Designing a nanobody against a RING-type domain

The site considered here asks one binder surface to meet several kinds of chemistry. On this RING-type domain-containing protein from Leotiomycetes, a methionine, cysteines and a tyrosine lie among small hydroxyl groups and charges of both signs. A binder has to cover the nonpolar atoms while finding partners for any polar groups that it shields from water.

The target sequence is: MEFILRCNALKCRKELKDHAVVTTCSHVFCIECANQSQLSTSLRENRRTTCPACDMHLPNPDDVVVTNLNPSEDYKTSVLSGLNPSVIMECAGRALSFWAYQTTQEMFVPEV

The starting binder is a nanobody (VHH) with the sequence: EVQLVESGGGLVQAGGSLRLSCVASGISLKDSAVAWYRQPPGNERDWVATIKYERTTYADSVKGRFTVSRDNAKNTLYLQMNSLEPEDTATYYCWDSFYKIWGQGTLVTVSS

Predicted complex (target, then binder):
């Protein structure tokens, strides 16, 4: 079973492999589309950056994050070590909600 | 049916306070980014505040005066507005990023 993540820009929709730009509104873009929309740039004038997929206002640096989609085994060990079970469960829950939304945006057929 | 309903608007004198509510039905607000926007008479709709989980962000013009919060048990978004100014006069809307829906709006008029 494989889940495919695609750029949420309607004219792009390419499969995302190594990195993606993720927004607070749970949208995702390839680096090229994010740059064209100035999501990853330091040029955030008057905090008026908006999400190209839904027009949500993204005023803060934390509203847009570049994410490595294939983290190394060492990296995964490093960031997960020391997390207590309640934090792990919350992180998993938030991750699953993100994928549920992304799947719905793609007119999803669930993997059962 | 899926909807967002704002309430709590009204006429208030400058320096006063109001608390707006946005009740969601047919959908859950728990995992989405939810926002308040406002549309001053004859102007574009402007972003006011966003909440996702425990993270809140505010437009510079309202920071320190407005507080957004959420009650997941009541599926309700709140906007506490203090130290109101005439330029805060607008129709206030809530918006949910997961479902991309707007409420009907509630009018706030701040008199000098």
């Amino acid at each position: 079973m494989e889940f495919i993540l695609r750029c949420n820009a309607l004219k792009c929709r390419k499969e995302l492999k190594d990195h993606a730009v993720v927004t607070t509104c749970s949208h995702v873009f390839c680096i090229e589309c994010a740059n064209q929309s100035q999501l990853s740039t330091s040029l955030r004038e008057n905090r008026r950056t908006t999400c190209p997929a839904c027009d949500m206002h993204l005023p803060n640096p934390d509203d847009v994050v570049v994410t490595n989609l294939n983290p190394s085994e060492d990296y995964k060990t490093s960031v997960l070590s020391g997390l207590n079970p309640s934090v792990i469960m919350e992180c998993a829950g938030r991750a699953l909600s993100f994928w549920a939304y992304q799947t719905t945006q793609e007119m999803f057929v669930p993997e059962v | 049916e899926v909807q967002l309903v704002e309430s709590g608007g009204g006429l208030v004198q400058a320096g006063g306070s109001l608390r707006l509510s946005c009740v969601a039905s047919g959908i859950s607000l728990k995992d989405s980014a939810v926002a308040w926007y406002r549309q001053p008479p004859g102007n574009e709709r402007d972003w006011v505040a966003t909440i996702k989980y425990e993270r809140t962000t505010y437009a510079d013009s309202v920071k320190g005066r407005f507080t957004v919060s959420r009650d997941n048990a009541k599926n309700t978004l709140y906007l506490q507005m203090n130290s109101l100014e005439p330029e805060d006069t607008a129709t206030y809307y809530c918006w949910d990023s997961f479902y991309k829906i707007w409420g009907q709006g509630t009018l706030v008029t701040v008199s000098s």

Residues are numbered sequentially along each chain, without an antibody numbering scheme. Every structure, and every gain or loss in binding, is computed rather than measured. Each trial is made from the best design so far and compared with it.

The first trial combines D31R and Y53R. Binder Asp31, in CDR1, hydrogen-bonds to target Ser97, and binder Tyr53, in CDR2, lies against target Arg94. Predicted binding is greatly reduced. The variant cannot be placed reliably, so its contacts are unknown, but two new positive charges near target Arg94 may be repelled.

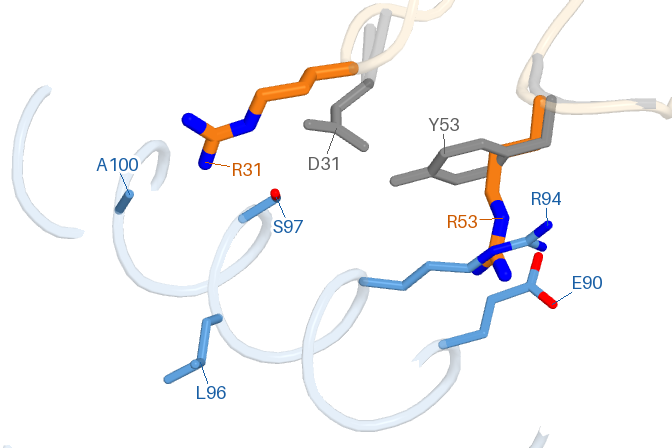
D31R and Y53R laid onto the earlier pose near target Glu90, Arg94 and Ser97, with old side chains gray, new ones orange and target residues blue. Here and below, any dashes link polar atoms that lie close in one sampled model; only those that persist from model to model count as bonds in the text.

The second trial pairs K52V with Y53L. Binder Lys52 hydrogen-bonds to the backbone of target Thr24 and to target Ser26, while its neighbour Tyr53 covers target Arg94. The pair sharply reduces predicted binding. No dependable pose emerges; shorter, nonpolar valine cannot supply lysine's hydrogen bonds, though either edit could be responsible.

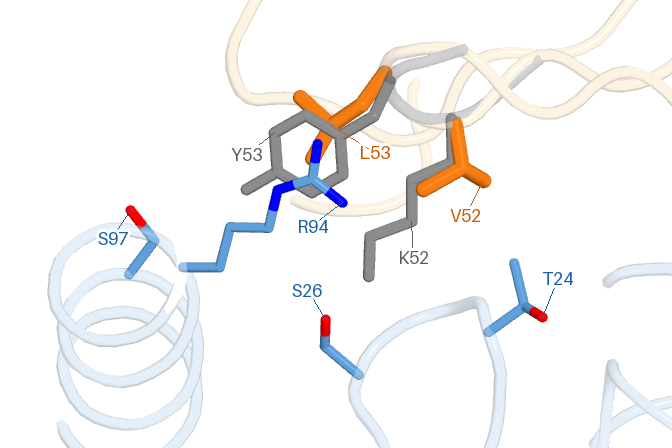
K52V and Y53L laid onto the earlier pose, with target Thr24, Ser26 and Arg94.

T50A alters a CDR2 threonine that rests on target Met56. Predicted binding falls steeply. The new contacts are uncertain, but alanine lacks threonine's hydroxyl and branching and may leave a gap beside the methionine.

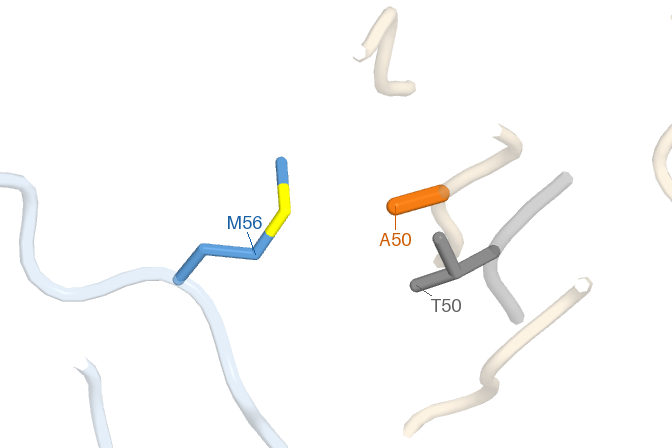
T50A beside target Met56.

D31N and Y53W replace the binder's partners for target Ser97 and Arg94. The result is a large reduction in predicted binding, with no trustworthy pose. Hydrogen bonding and an aromatic face both remain available, so the lost charge or the bulkier ring may be the cost.

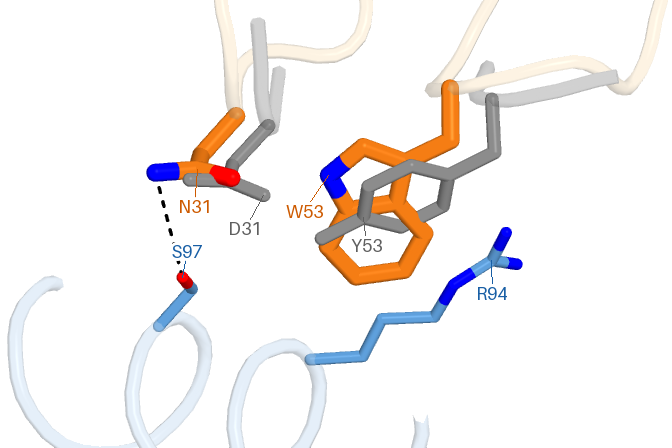
D31N and Y53W with target Arg94 and Ser97.

R55H edits the CDR2 arginine that lies against target Asp62 and forms a salt bridge with target Asp63. Predicted binding is reduced. The histidine's placement is unresolved, but a shorter, mostly neutral side chain probably serves this acidic pair less well.

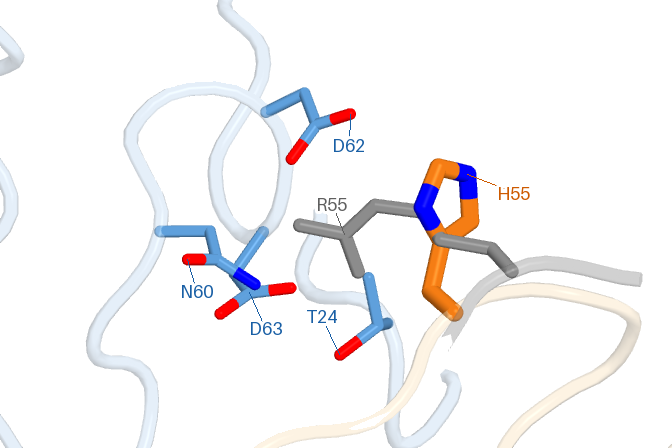
R55H near target Asn60, Asp62 and Asp63.

In CDR3, S97L and F98I come together. Binder Ser97 grazes target Cys25, Met56 and Tyr101, and binder Phe98 sits against target Ser26 and Tyr101. Predicted binding is strongly reduced, and the complex is poorly defined. Leucine may crowd a small space, or isoleucine may substitute poorly for the flat ring.

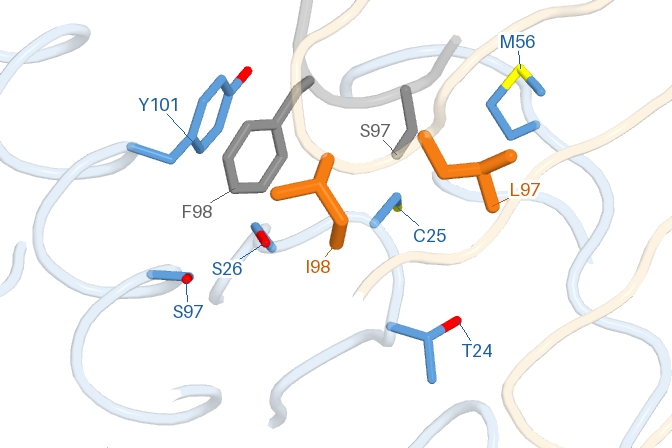
S97L and F98I among target Cys25, Ser26, Met56 and Tyr101.

A33L enlarges a CDR1 alanine that contacts target Cys25 and Met56, while Y58F changes a CDR2 tyrosine with no consistent target contact. Together they reduce predicted binding. Crowding by leucine is plausible, although there is no reliable structure to support it.

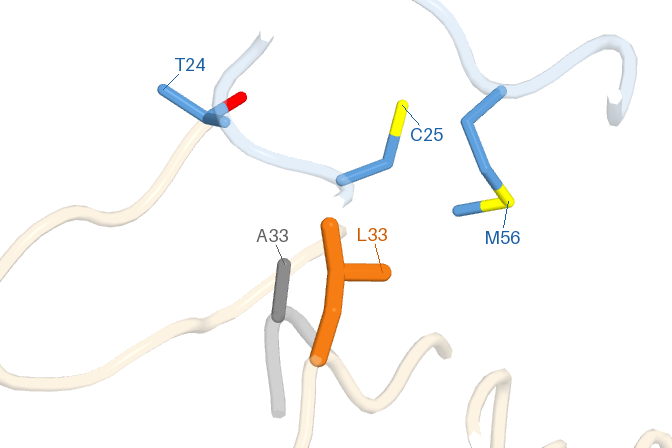
A33L near target Thr24, Cys25 and Met56.

F98V alone replaces the binder ring that meets target Ser26 and Tyr101. A reduction in predicted binding follows. The pose is uncertain, but valine may be too short to cover the same surface.

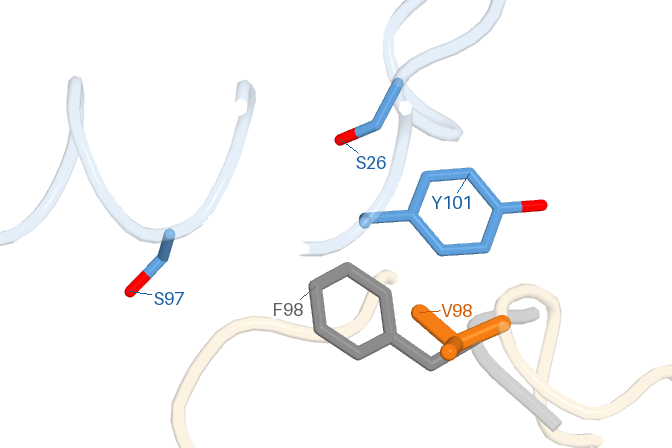
F98V with target Ser26, Ser97 and Tyr101.

R55A and Y58V change the binder arginine paired with target Asp63 and the tyrosine that has no steady partner. Predicted binding drops greatly, leaving no well-defined pose. Loss of the salt bridge would agree with R55H, though the second edit may contribute.

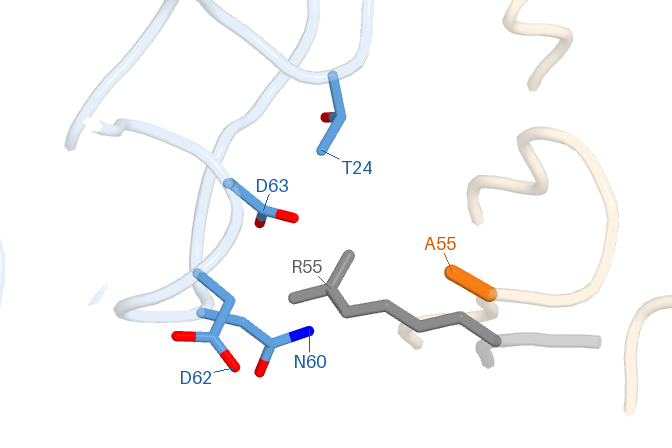
R55A near target Asp62 and Asp63.

D31Q and R55K alter the binder's hydrogen-bond partner for target Ser97 and its salt-bridge partner for target Asp63. Predicted binding is much reduced, and the contacts cannot be assigned. Keeping a positive charge at binder position 55 is not enough in this pair; arginine's geometry, the aspartate or both may matter.

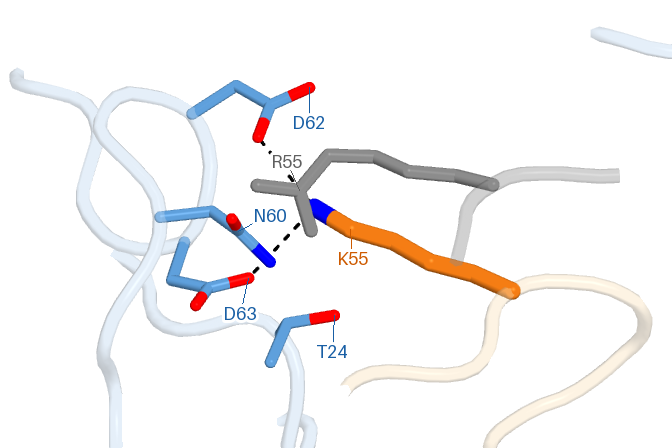
R55K with target Asn60, Asp62 and Asp63.

A33G removes the binder methyl group beside target Cys25 and Met56, and Y53F removes the hydroxyl from the ring on target Arg94. These edits greatly reduce predicted binding. With no settled pose, lost packing, added backbone flexibility and the missing hydroxyl all remain possible causes.

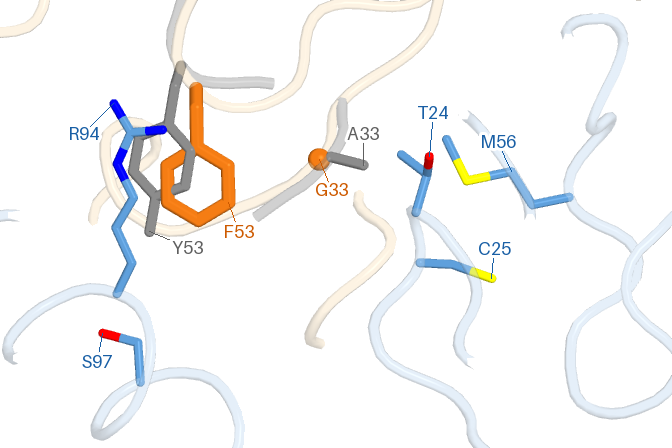
A33G and Y53F laid onto the earlier pose, with target Cys25, Met56 and Arg94.

Y53Q changes only the binder tyrosine against target Arg94. Predicted binding is sharply reduced. Glutamine's contacts are undetermined, but the result suggests that tyrosine's broad face suits the arginine better than a flexible amide does.

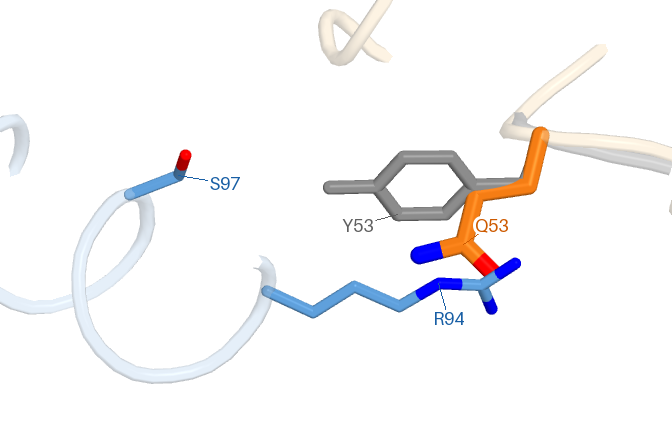
Y53Q laid onto the earlier pose beside target Arg94 and Ser97.

T50D and Y53F edit the binder residues on target Met56 and Arg94. The reduction in predicted binding is large, and no pose is dependable. A carboxylate may be costly to bury against methionine, although its effect cannot be separated from that of the lost tyrosine hydroxyl.

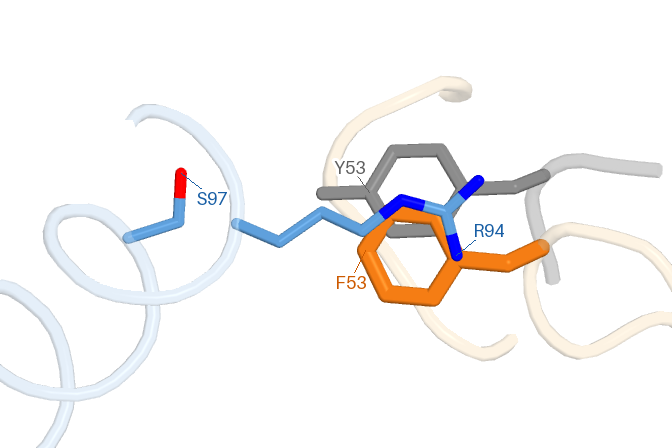
Y53F near target Arg94 and Ser97.

Still on the starting design, A35P changes a CDR1 alanine that just brushes target Met56, and F98R replaces the ring against target Ser26 and Tyr101. Predicted binding is improved, and both edits are carried forward. Binder Pro35 packs against the methionine, while Arg98 keeps contact with target Tyr101 and adds a hydrogen bond to target Ser26. Arginine's combination of a flat surface and hydrogen-bond donors may suit this patch, though the trial isolates neither edit.

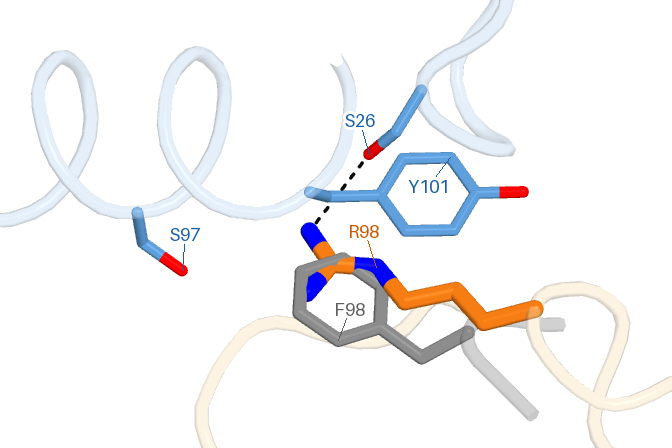
F98R beside target Ser26, Ser97 and Tyr101.

R55V and R98L replace two binder arginines, one paired with target Asp63 and the other engaging target Ser26 and Tyr101. Predicted binding is greatly reduced. The variant has no reliable placement, but aliphatic side chains can make neither the salt bridge nor the hydrogen bond, which probably contributes.

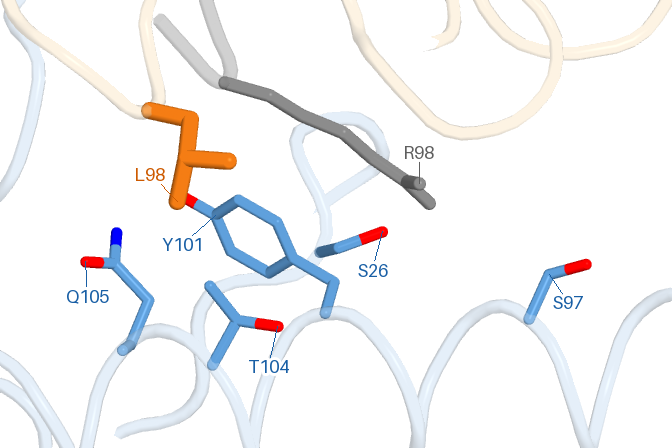
R98L with target Ser26, Ser97 and Tyr101.

W95F changes a CDR3 tryptophan that, in the best design so far, only skims target Cys54 and Met56. The edit improves predicted binding and is kept. Phenylalanine touches the same residues just as lightly, so the contacts do not explain the gain.

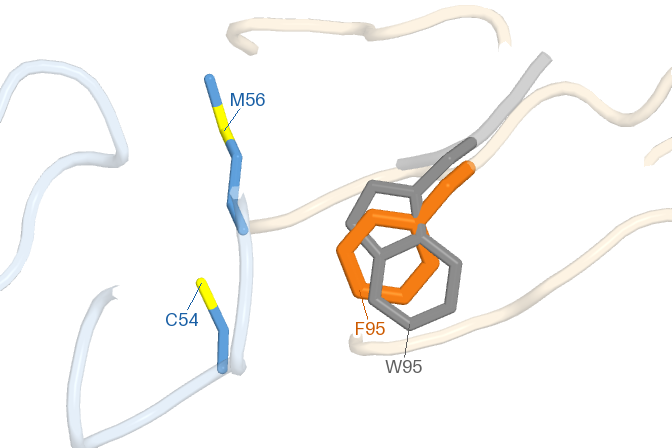
W95F near target Cys54 and Met56.

P35A restores alanine where the binder's proline meets target Met56, and Y99H changes a CDR3 residue with no steady target contact. Predicted binding improves, making this the best design so far. Ala35 has only slight contact with the methionine and His99 has no regular partner, but binder Phe95 now packs against target Met56 and binder Lys52 regains its hydrogen bond to target Ser26. Either edit might act indirectly by letting the interface settle differently.

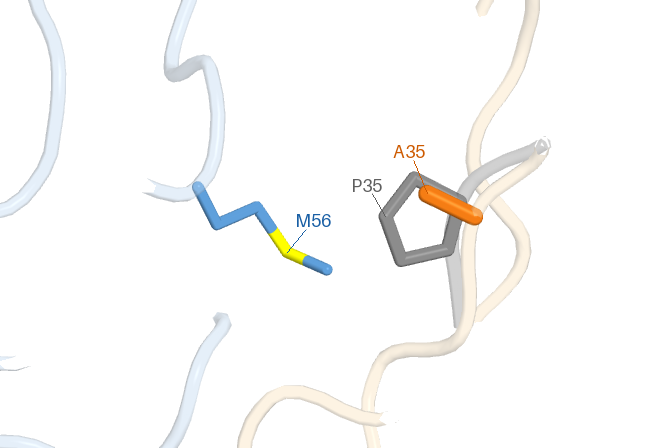
P35A beside target Met56.

R98I replaces a binder arginine that now hydrogen-bonds to target Ser26 and Ser97 and lies against target Ser26 and Tyr101. Predicted binding is strongly reduced. Isoleucine retains the packing and a backbone hydrogen bond to target Tyr101 but loses both bonds to the serines, which suggests that arginine's polar tip matters here.

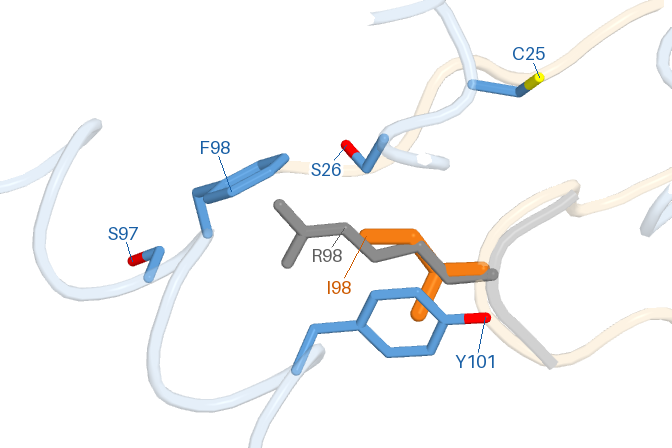
R98I among target Ser26, Ser97 and Tyr101.

Y53N and Y58T replace two CDR2 tyrosines, the first resting on target Arg94 and the second without a steady contact. A large reduction in predicted binding results. Binder Asn53 hydrogen-bonds to that arginine, Thr58 stays unengaged, and binder Arg55 and Thr57 gain contacts with target Asn60, but binder Lys52 loses its bond to target Ser26. The new contacts apparently fail to compensate for that bond and the lost ring, consistent with Y53Q.

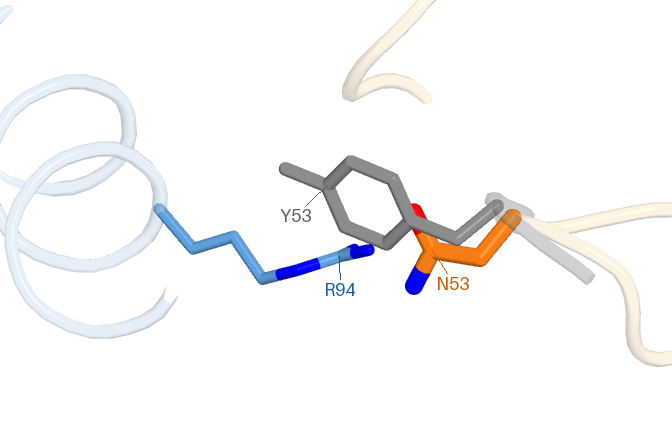
Y53N beside target Arg94.

The best design overall carries W95F, F98R and Y99H, with binder position 35 back at alanine. Its predicted binding is greatly improved over the start, and its interface is modelled with confidence.

Its sequence is: EVQLVESGGGLVQAGGSLRLSCVASGISLKDSAVAWYRQPPGNERDWVATIKYERTTYADSVKGRFTVSRDNAKNTLYLQMNSLEPEDTATYYCFDSRHKIWGQGTLVTVSS

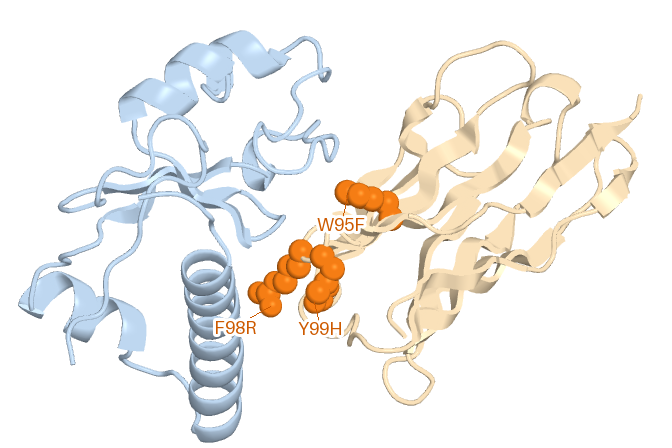
The final complex, with the target pale blue, the binder pale orange and the side chains changed by W95F, F98R and Y99H as orange spheres.

The predictions favor a binder that surrounds target Met56 with modestly sized, uncharged side chains: Ala33, Ser97 and Phe95, with threonine retained at position 50. Around this centre they favor binder Arg98 to pack against target Tyr101 while bonding to target Ser26 and Ser97, binder Tyr53 against target Arg94, and binder Arg55 paired with target Asp63. Binder Asp31 and Lys52 supply further hydrogen bonds, although neither is edited alone. Binder Tyr37, Trp47 and Lys100 contact the target loop from Ala53 to Pro59 and remain untested.

The changes most clearly disfavored in the predictions are a branched aliphatic residue at binder position 98, glutamine at 53, histidine at 55 and alanine at 50. Paired edits also advise caution over resizing binder Ala33, enlarging binder Ser97 or making even conservative substitutions at positions 31, 53 and 55.